Scientist: What is the starting design, and how does it sit on its target?

Colleague: It is an 83-residue minibinder against a restriction endonuclease type IV Mrr domain-containing protein from an unclassified Methanosphaera. Every structure here is computed, as is every verdict on whether binding rises, falls or holds; nothing is measured.

The target sequence, possibly a single domain, is MDFSIMENETTLKSKEKYIKDDYFNLLVNYAVKFHDCYDVHEIIKNLFELYSIDEYKTFFENKILSNTKYNEVYFEIYNLFCEWKPYSYYNMGNCRGAFLEEFTYHLLKKLYDTGNVYKESNIILDDYSSHNWDVILIFNDIFKAIECKFSSYSIQTKHVNQIKGFKNKFNKFNVYLVSYDYKDAILDALTIITNNNPDEILDMINIISIENLIKENPFEINRFNSRLI

The starting binder is MKEEALERVLRLLSEPEVDDTIAAEVVEALEGLTAQEAFEVMVEVLQEVESNGKYEGIQIPSGDSLHAIVLRLAHTYYRRARQ

Backbone model:
């Protein structure tokens, strides 16, 4: 089966400002380097979702002091957010979406060193074109198509329908939904938007929550994990 | 009572300038309902937001931010109803 990958130049250009931002890139690098550390992901998630330096301080003090452990990496991430986020003037919904895509892209490049990884691309087969995928991996006979939704509340019925349509046409691709959210929140969101019928989509996708990211290779197919209890 | 709450929520969301207090205003509009009833209302609201439709003459706005607010509220009542 022959297919091709077509990158969306307009969408890639719209995200250039984030990938050119040294603070943004450093944050992505921390997340990739420490992808197996749950607290790194939880700290980044919460700091993206908070609005002010006072909130960052309160969150961080409660997280670090209450645990009686101190990790220099956690403090470095906190300082980075304090120096960067209030002064960036970005739309944070767009920015944190771009963060998750860049994190996923670079993590896959790390895990599949000789693999081809694409961003913001359509998969073309004959006269059919998929919707835009956030990240695509092609490595030998491994084909992965990844949607990134930073918040579980960003998942919509249209995204579910797009994935169903894609799987019906391109069954060689393993489909992933990466969300920088807790697995129970993701499952609840899918249950709500499918009107209490989430099994249709859960049989077609592999969910990557922040709990799943700590595996050595979170993108290794494991049907037991895709059901999330 | 659920029908009245649904209309109140949809009217709130249809106003030209939706501000940061909208989530609190929606919670107020749902007072008096059980968690399950509030969840059911919010599912209908979510469907109207996704369909970009009209409900009894009220034009429902669309947008990713509004969808996220509505789904977050629906999730809140979903969990309360299942405690």
């Amino acid at each position: 089966m022959d297919f091709s990958i077509m990158e969306n130049e307009t969408t890639l250009k719209s995200k250039e400002k984030y990938i050119k931002d040294d603070y943004f890139n450093l944050l992505v690098n921390y997340a990739v380097k420490f992808h197996d550390c749950y607290d790194v992901h939880e700290i980044i998630k919460n700091l993206f979702e908070l609005y002010s330096i006072d909130e960052y301080k309160t969150f961080f003090e409660n997280k670090i002091l209450s645990n009686t452990k101190y990790n220099e990496v956690y403090f470095e991430i906190y300082n980075l957010f304090c120096e960067w986020k209030p002064y960036s003037y970005y739309n944070m919904g767009n920015c944190r979406g771009a963060f998750l895509e860049e994190f996923t892209y670079h993590l896959l490049k790390k895990l599949y060193d000789t693999g081809n990884v694409y961003k913001e691309s359509n998969i073309i087969l004959d006269d059919y074109s998929s919707h835009n995928w956030d990240v695509i991996l092609i490595f030998n006979d491994i084909f992965k198509a990844i949607e990134c939704k930073f918040s579980s509340y960003s998942i919509q019925t249209k995204h579910v329908n797009q994935i169903k349509g894609f799987k019906n046409k391109f069954n060689k691709f393993n489909v992933y939904l990466v969300s920088y959210d807790y697995k129970d929140a993701i499952l609840d969101a899918l249950t709500i938007i499918t009107n209490n019928n989430p099994d249709e989509i859960l049989d077609m996708i592999n969910i990557i929550s922040i709990e799943n990211l700590i595996k050595e290779n979170p993108f290794e197919i494991n049907r037991f994990n895709s059901r999330l209890i | 009572m659920k029908e009245e709450a649904l209309e109140r929520v949809l009217r709130l969301l249809s106003e030209p300038e939706v501000d940061d207090t909208i989530a609190a205003e929606v919670v107020e509009a749902l007072e008096g309902l059980t968690a399950q009833e509030a969840f059911e209302v919010m599912v209908e609201v979510l469907q109207e937001v996704e369909s970009n439709g009209k409900y009894e003459g009220i034009q429902i706005p669309s947008g990713d931010s509004l969808h996220a607010i509505v789904l977050r509220l629906a999730h809140t009542y979903y969990r309360r109803a299942r405690q």

The binder's fourth helix makes most of the contacts. Its A68, L71, R72 and H75 gather around target Y153, its H67 lies against target Q156, and its Y78 and R79 reach the target helix bearing D184, D188 and I192. From the third helix, F39 meets target I192 and E50 hydrogen-bonds to target T157. In a binder loop, D64 hydrogen-bonds to target Q156.

Scientist: Can you tell me how binding shifts, if at all, with L71E?

Colleague: It is predicted to shift sharply downward. Binder L71 nestles against target Y153, I192 and I193, and with glutamate there is no reliable docked structure. Burying a charge in that greasy patch probably costs too much. The start remains our working design.

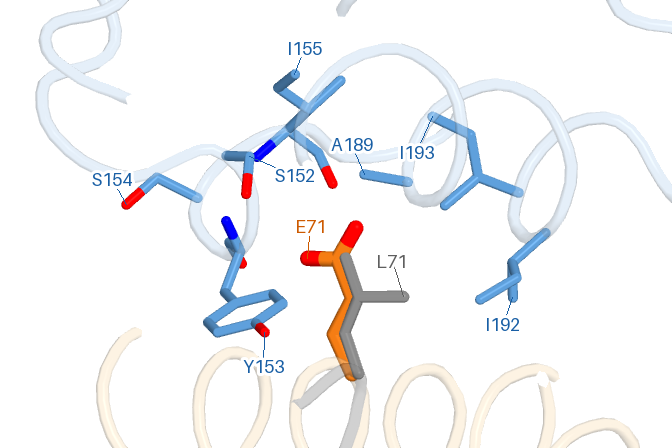
L71E overlaid on the earlier pose near target Y153, I192 and I193, with the old side chain gray, the new one orange and target residues blue. In every panel, a dashed line is a polar contact in that particular model; the discussion ignores those that don't recur across predictions.

Scientist: Suppose E50F were introduced. What would happen to binding?

Colleague: It would probably weaken greatly, so glutamate stays. Binder E50 hydrogen-bonds to both the backbone and side chain of target T157. Phenylalanine can do neither, which may be why the binder finds no dependable placement.

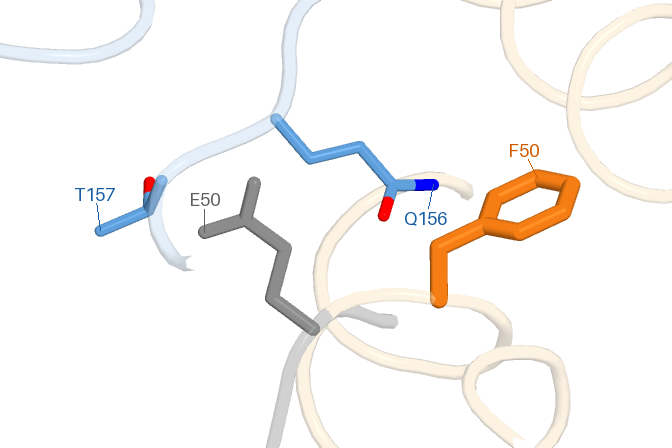
E50F beside target Q156 and T157.

Scientist: Tell me if A68R compromises binding.

Colleague: Yes, severely, according to the prediction, and it is dropped. Binder A68 rests its methyl group on target Y153, whereas the arginine version has no convincing pose. I infer that there is little room for a long, charged side chain.

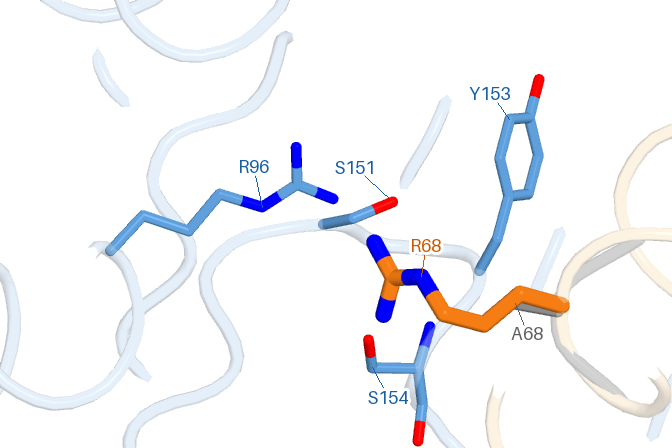
A68R overlaid on the earlier pose near target R96, Y153 and S154.

Scientist: Is binding worse or better with E50Y?

Colleague: Much worse in the model, again without a trustworthy pose. Tyrosine has a hydroxyl, but on a bulky ring it apparently cannot replace the carboxylate's bonds to target T157. We still work from the start.

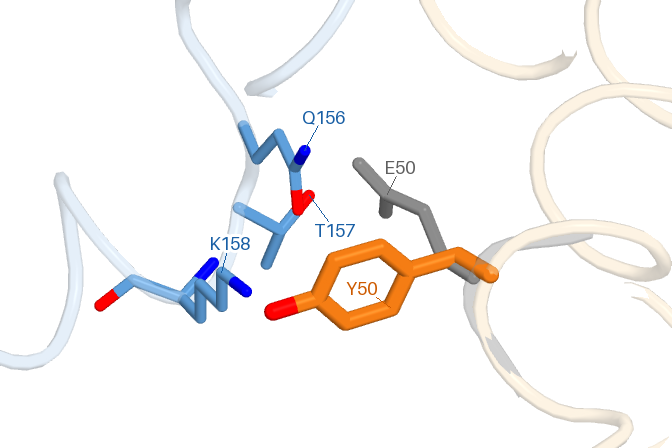
E50Y overlaid on the earlier pose near target Q156, T157 and K158.

Scientist: Should G57N go into the next round?

Colleague: Yes; it is predicted to boost binding, and it joins the working design. Neither glycine nor asparagine at this binder loop position makes steady contact with the target, so the effect looks indirect. Binder D64 trades its hydrogen bond to target Q156 for a salt bridge with target R96, binder S62 settles against target Y51, and binder E50 against target Q156. Replacing a flexible glycine may favor a different loop shape.

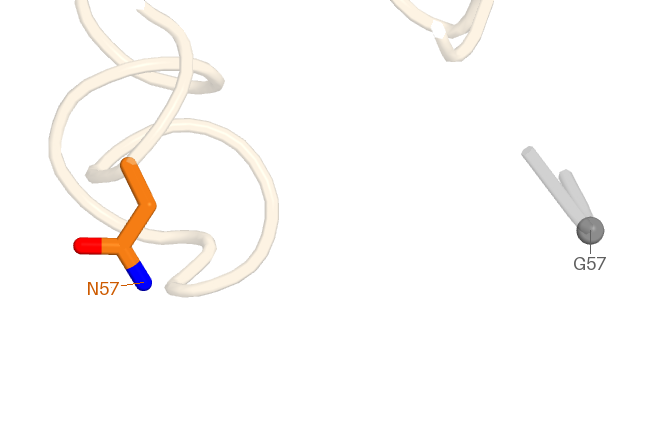
G57N with the old binder overlaid on the new pose, and no target residue near enough to draw.

Scientist: Imagine a binder that differs from the working design only by E50Y+A68G+L71K. How would its affinity compare?

Colleague: Its predicted affinity is far lower, so none of these is kept. No credible complex emerges. The binder gives up the carboxylate facing target T157 and the methyl on target Y153, and puts a charge by target I192 and I193. E50Y was damaging alone, but the shares cannot be separated here.

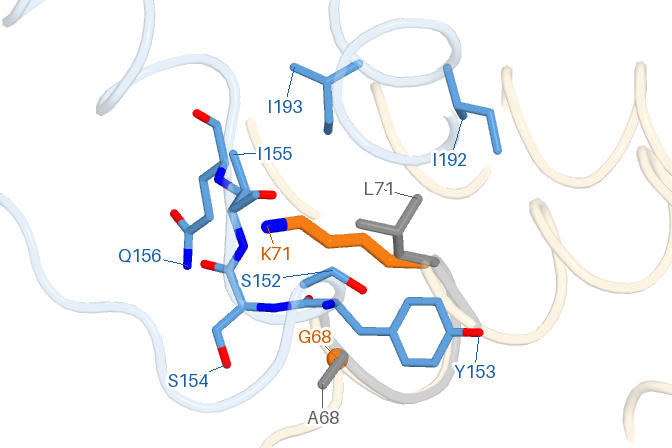
L71K and A68G overlaid on the earlier pose near target Y153, I192 and I193.

Scientist: How does binding shift, if at all, with G63S+H67L+R72Y?

Colleague: Steeply downward in the prediction, with the pose left uncertain, so the working design stands. Binder G63 only grazes target N91, G93 and R96, and binder R72 leans on target Y153. Binder H67 now hydrogen-bonds to the backbone of target Y153 and I155, which a leucine side chain cannot do. That is a plausible cause, though any of the three could contribute.

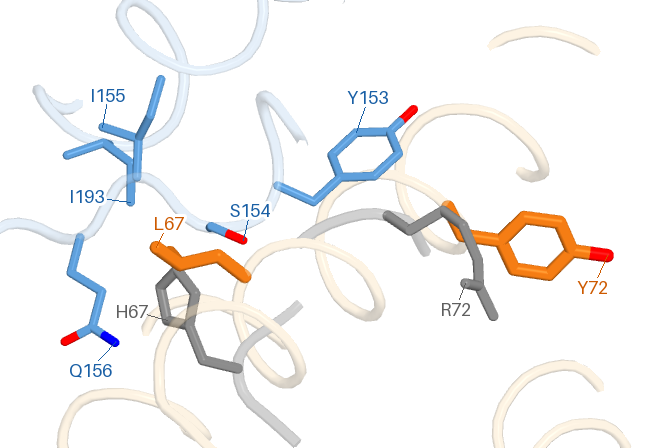
H67L and R72Y overlaid on the earlier pose near target Y153, S154, I155 and Q156.

Scientist: What would happen if S62N were introduced?

Colleague: Binding would likely improve, and we carry it forward with G57N. Serine in this binder loop simply lies against target Y51. Asparagine keeps that contact and hydrogen-bonds to target K85 and the backbone of target F48, E49 and L50, while its own backbone bonds to target R96. An amide reaches farther than a hydroxyl and suits this polar surface, though that doesn't establish which contacts matter.

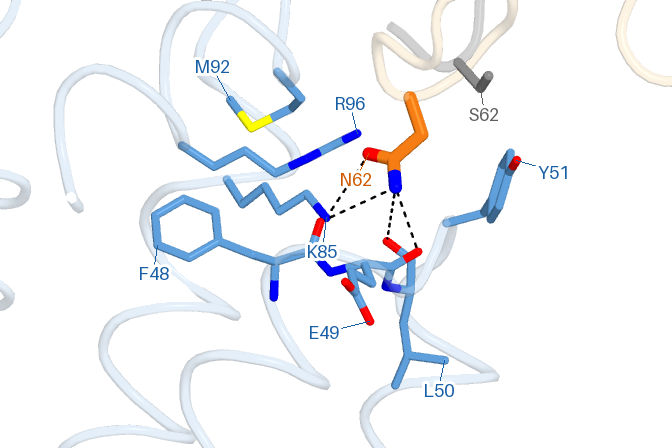
S62N among target F48, E49, L50, Y51, K85 and R96.

Scientist: Does A23V+E31K+I60S compromise binding?

Colleague: It doesn't; it is predicted to strengthen it, and all three enter the working design. Binder positions 23, in the second helix, and 31, in a loop, have no steady target contact before or after. In the loop at 60, serine just brushes target Y51, where isoleucine had no lasting contact. Meanwhile binder E50 stops resting on target Q156, and binder D64 loses a hydrogen bond it had formed with target Y51. These contacts don't explain the gain, and no single mutation can be credited.

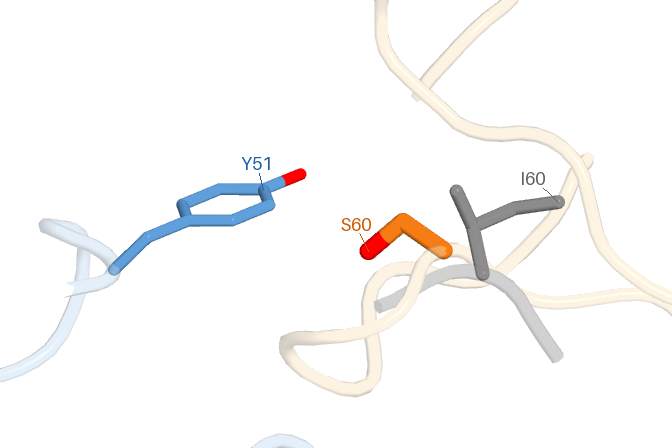
I60S beside target Y51.

Scientist: Is binding worse or better with E50K?

Colleague: Predicted to be worse, so we keep glutamate. Lysine hardly reaches target T157, and the hydrogen bonds disappear. Its amine donates hydrogen bonds where the carboxylate accepts them, which suggests that this site wants an acceptor with glutamate's reach.

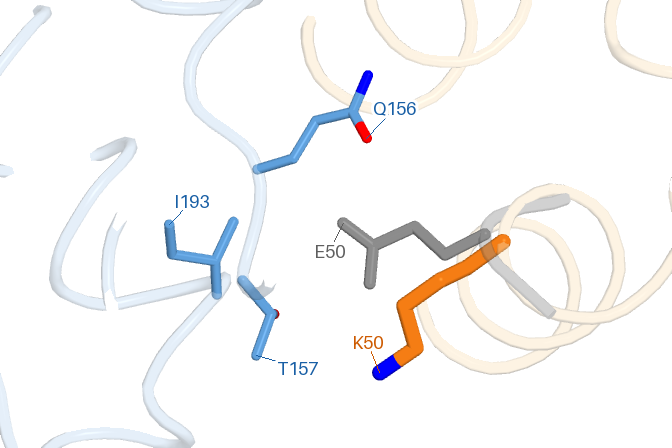
E50K near target Q156, T157 and I193.

Scientist: Should L46I go into the next round?

Colleague: It is optional, since predicted binding seems unaffected, and leucine stays. At this position in the binder's third helix, both side chains only skim target I192 and I193. Moving the branch point evidently matters little at the interface's edge.

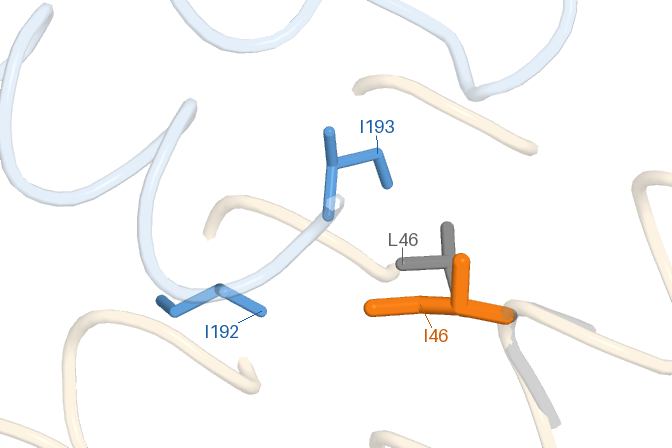
L46I near target I192 and I193.

Scientist: Imagine changing the working design only by H67Y. How would affinity compare?

Colleague: The expected affinity is much lower, and histidine stays. Tyrosine still hydrogen-bonds to the backbone of target I155 and lies against target I155 and Q156, but loses the bond to target Y153's backbone and the contact with target S154. Binder N62 also lets go of target F48, and binder H75 of target A185. Histidine's compact ring, with its two nitrogens, seems to bridge this backbone in a way tyrosine cannot.

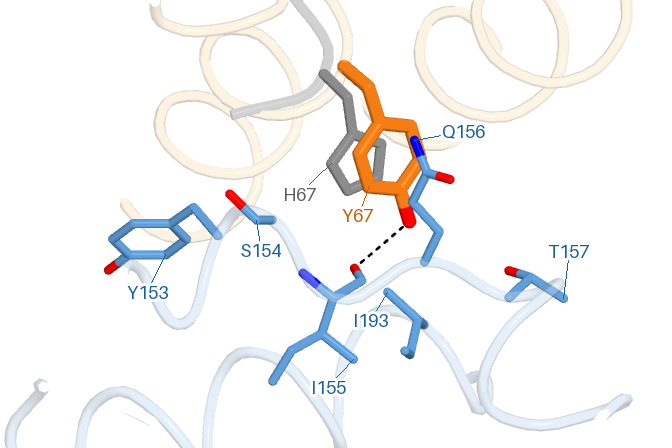
H67Y beside target Y153, S154, I155 and Q156.

Scientist: Can you tell me how binding shifts with F39Y+E50R+L71F?

Colleague: The model shifts it far downward, so the set is left out. Binder Y39 meets target I192 as phenylalanine did. Binder F71 keeps leucine's contacts and adds target A189. Binder R50 still hydrogen-bonds to target T157 but loses the backbone bond and the snug contact. That loss, or crowding by the larger ring at 71, might be responsible; the combination doesn't tell us which.

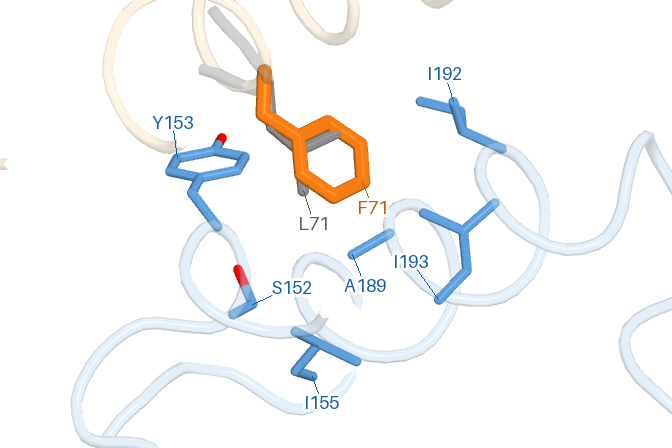
L71F among target Y153, A189, I192 and I193.

Scientist: Suppose N62Q were introduced. What then?

Colleague: Probably little change in binding, so asparagine remains. Glutamine still lies against target Y51 but lacks the hydrogen bonds to target F48, E49 and R96, while binder Y78 picks up contact with target T191. Those bonds therefore look dispensable, and they cannot by themselves explain the advantage over serine. An amide of either length appears to serve.

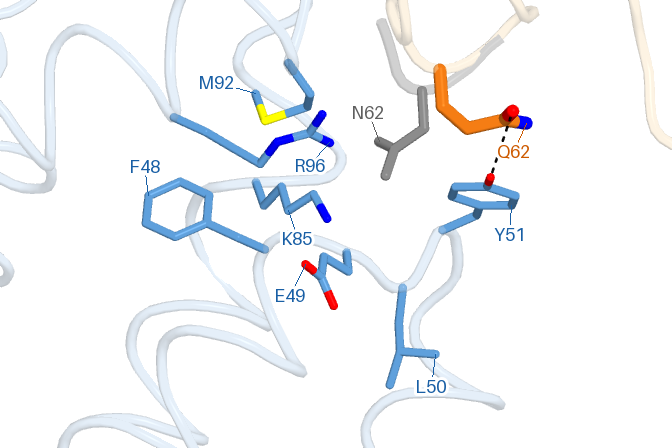
N62Q among target F48, E49, Y51 and R96.

Scientist: Tell me if L46F+D64E+A68M compromises binding.

Colleague: Yes, heavily in the prediction, and we keep none of them. The complex has no well-defined pose. Each side chain grows: binder position 46 near target I192 and I193, position 64 at the salt bridge with target R96, and position 68 against target Y153. Crowding at 68 would agree with A68R, but that is not isolated here.

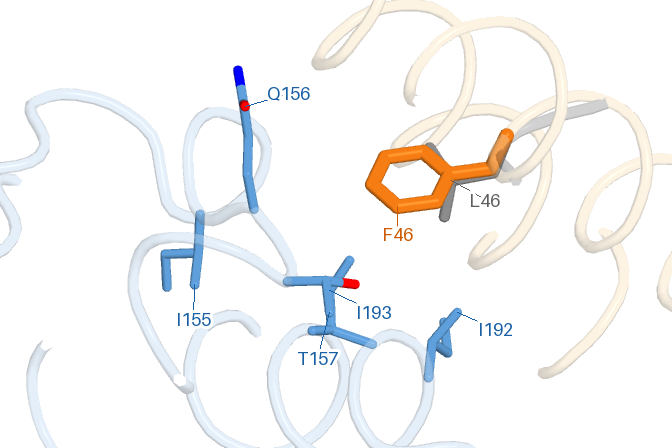
L46F overlaid on the earlier pose near target I155, T157, I192 and I193.

Scientist: Is binding worse or better with L46V?

Colleague: Neither; it is predicted to be about the same, and the working design is unchanged. The shorter valine loses leucine's faint contact with target I192 and I193, while binder E50 again rests on target Q156. As with isoleucine, this suggests that binder position 46 contributes little directly.

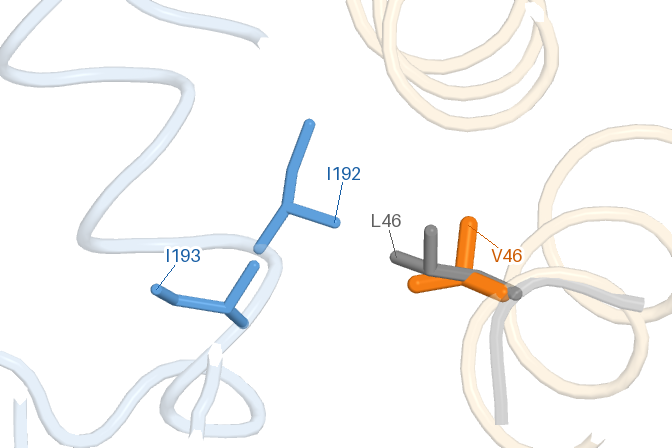
L46V near target I192 and I193.

Scientist: Which design comes out best overall?

Colleague: The one carrying A23V+E31K+G57N+I60S+S62N, predicted to bind far better than the start, with a confidently modelled interface.

Its sequence is MKEEALERVLRLLSEPEVDDTIVAEVVEALKGLTAQEAFEVMVEVLQEVESNGKYENIQSPNGDSLHAIVLRLAHTYYRRARQ

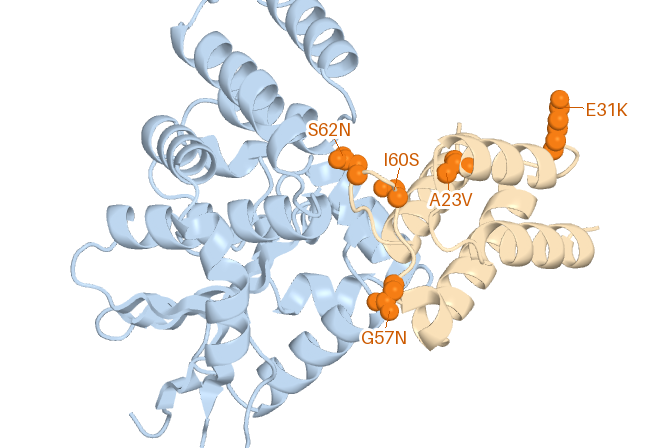
The final complex, with the target pale blue, the binder pale orange and side chains that differ from the start as orange spheres.

Scientist: So what does this target want from a binder?

Colleague: The predictions favor keeping the helical contacts: leucine at binder position 71 against target Y153, I192 and I193, a small alanine at 68, histidine at 67 for the target backbone at Y153 and I155, and glutamate at 50 for target T157. Binder F39, R72, H75, Y78 and R79 complete that face around target Y153, D188 and I192, though none is varied alone.

The predicted gains all involve the binder loop before the fourth helix. There the models favor asparagine at 57 and an amide at 62 beside target Y51, with binder Q59 bonding to target N91, P61 resting on target Y51 and D64 pairing with target R96. Binder position 46 tolerates leucine, isoleucine or valine. The predictions argue against burying a charge at 71, a long charged side chain at 68, tyrosine at 67, and an aromatic or positive residue at 50.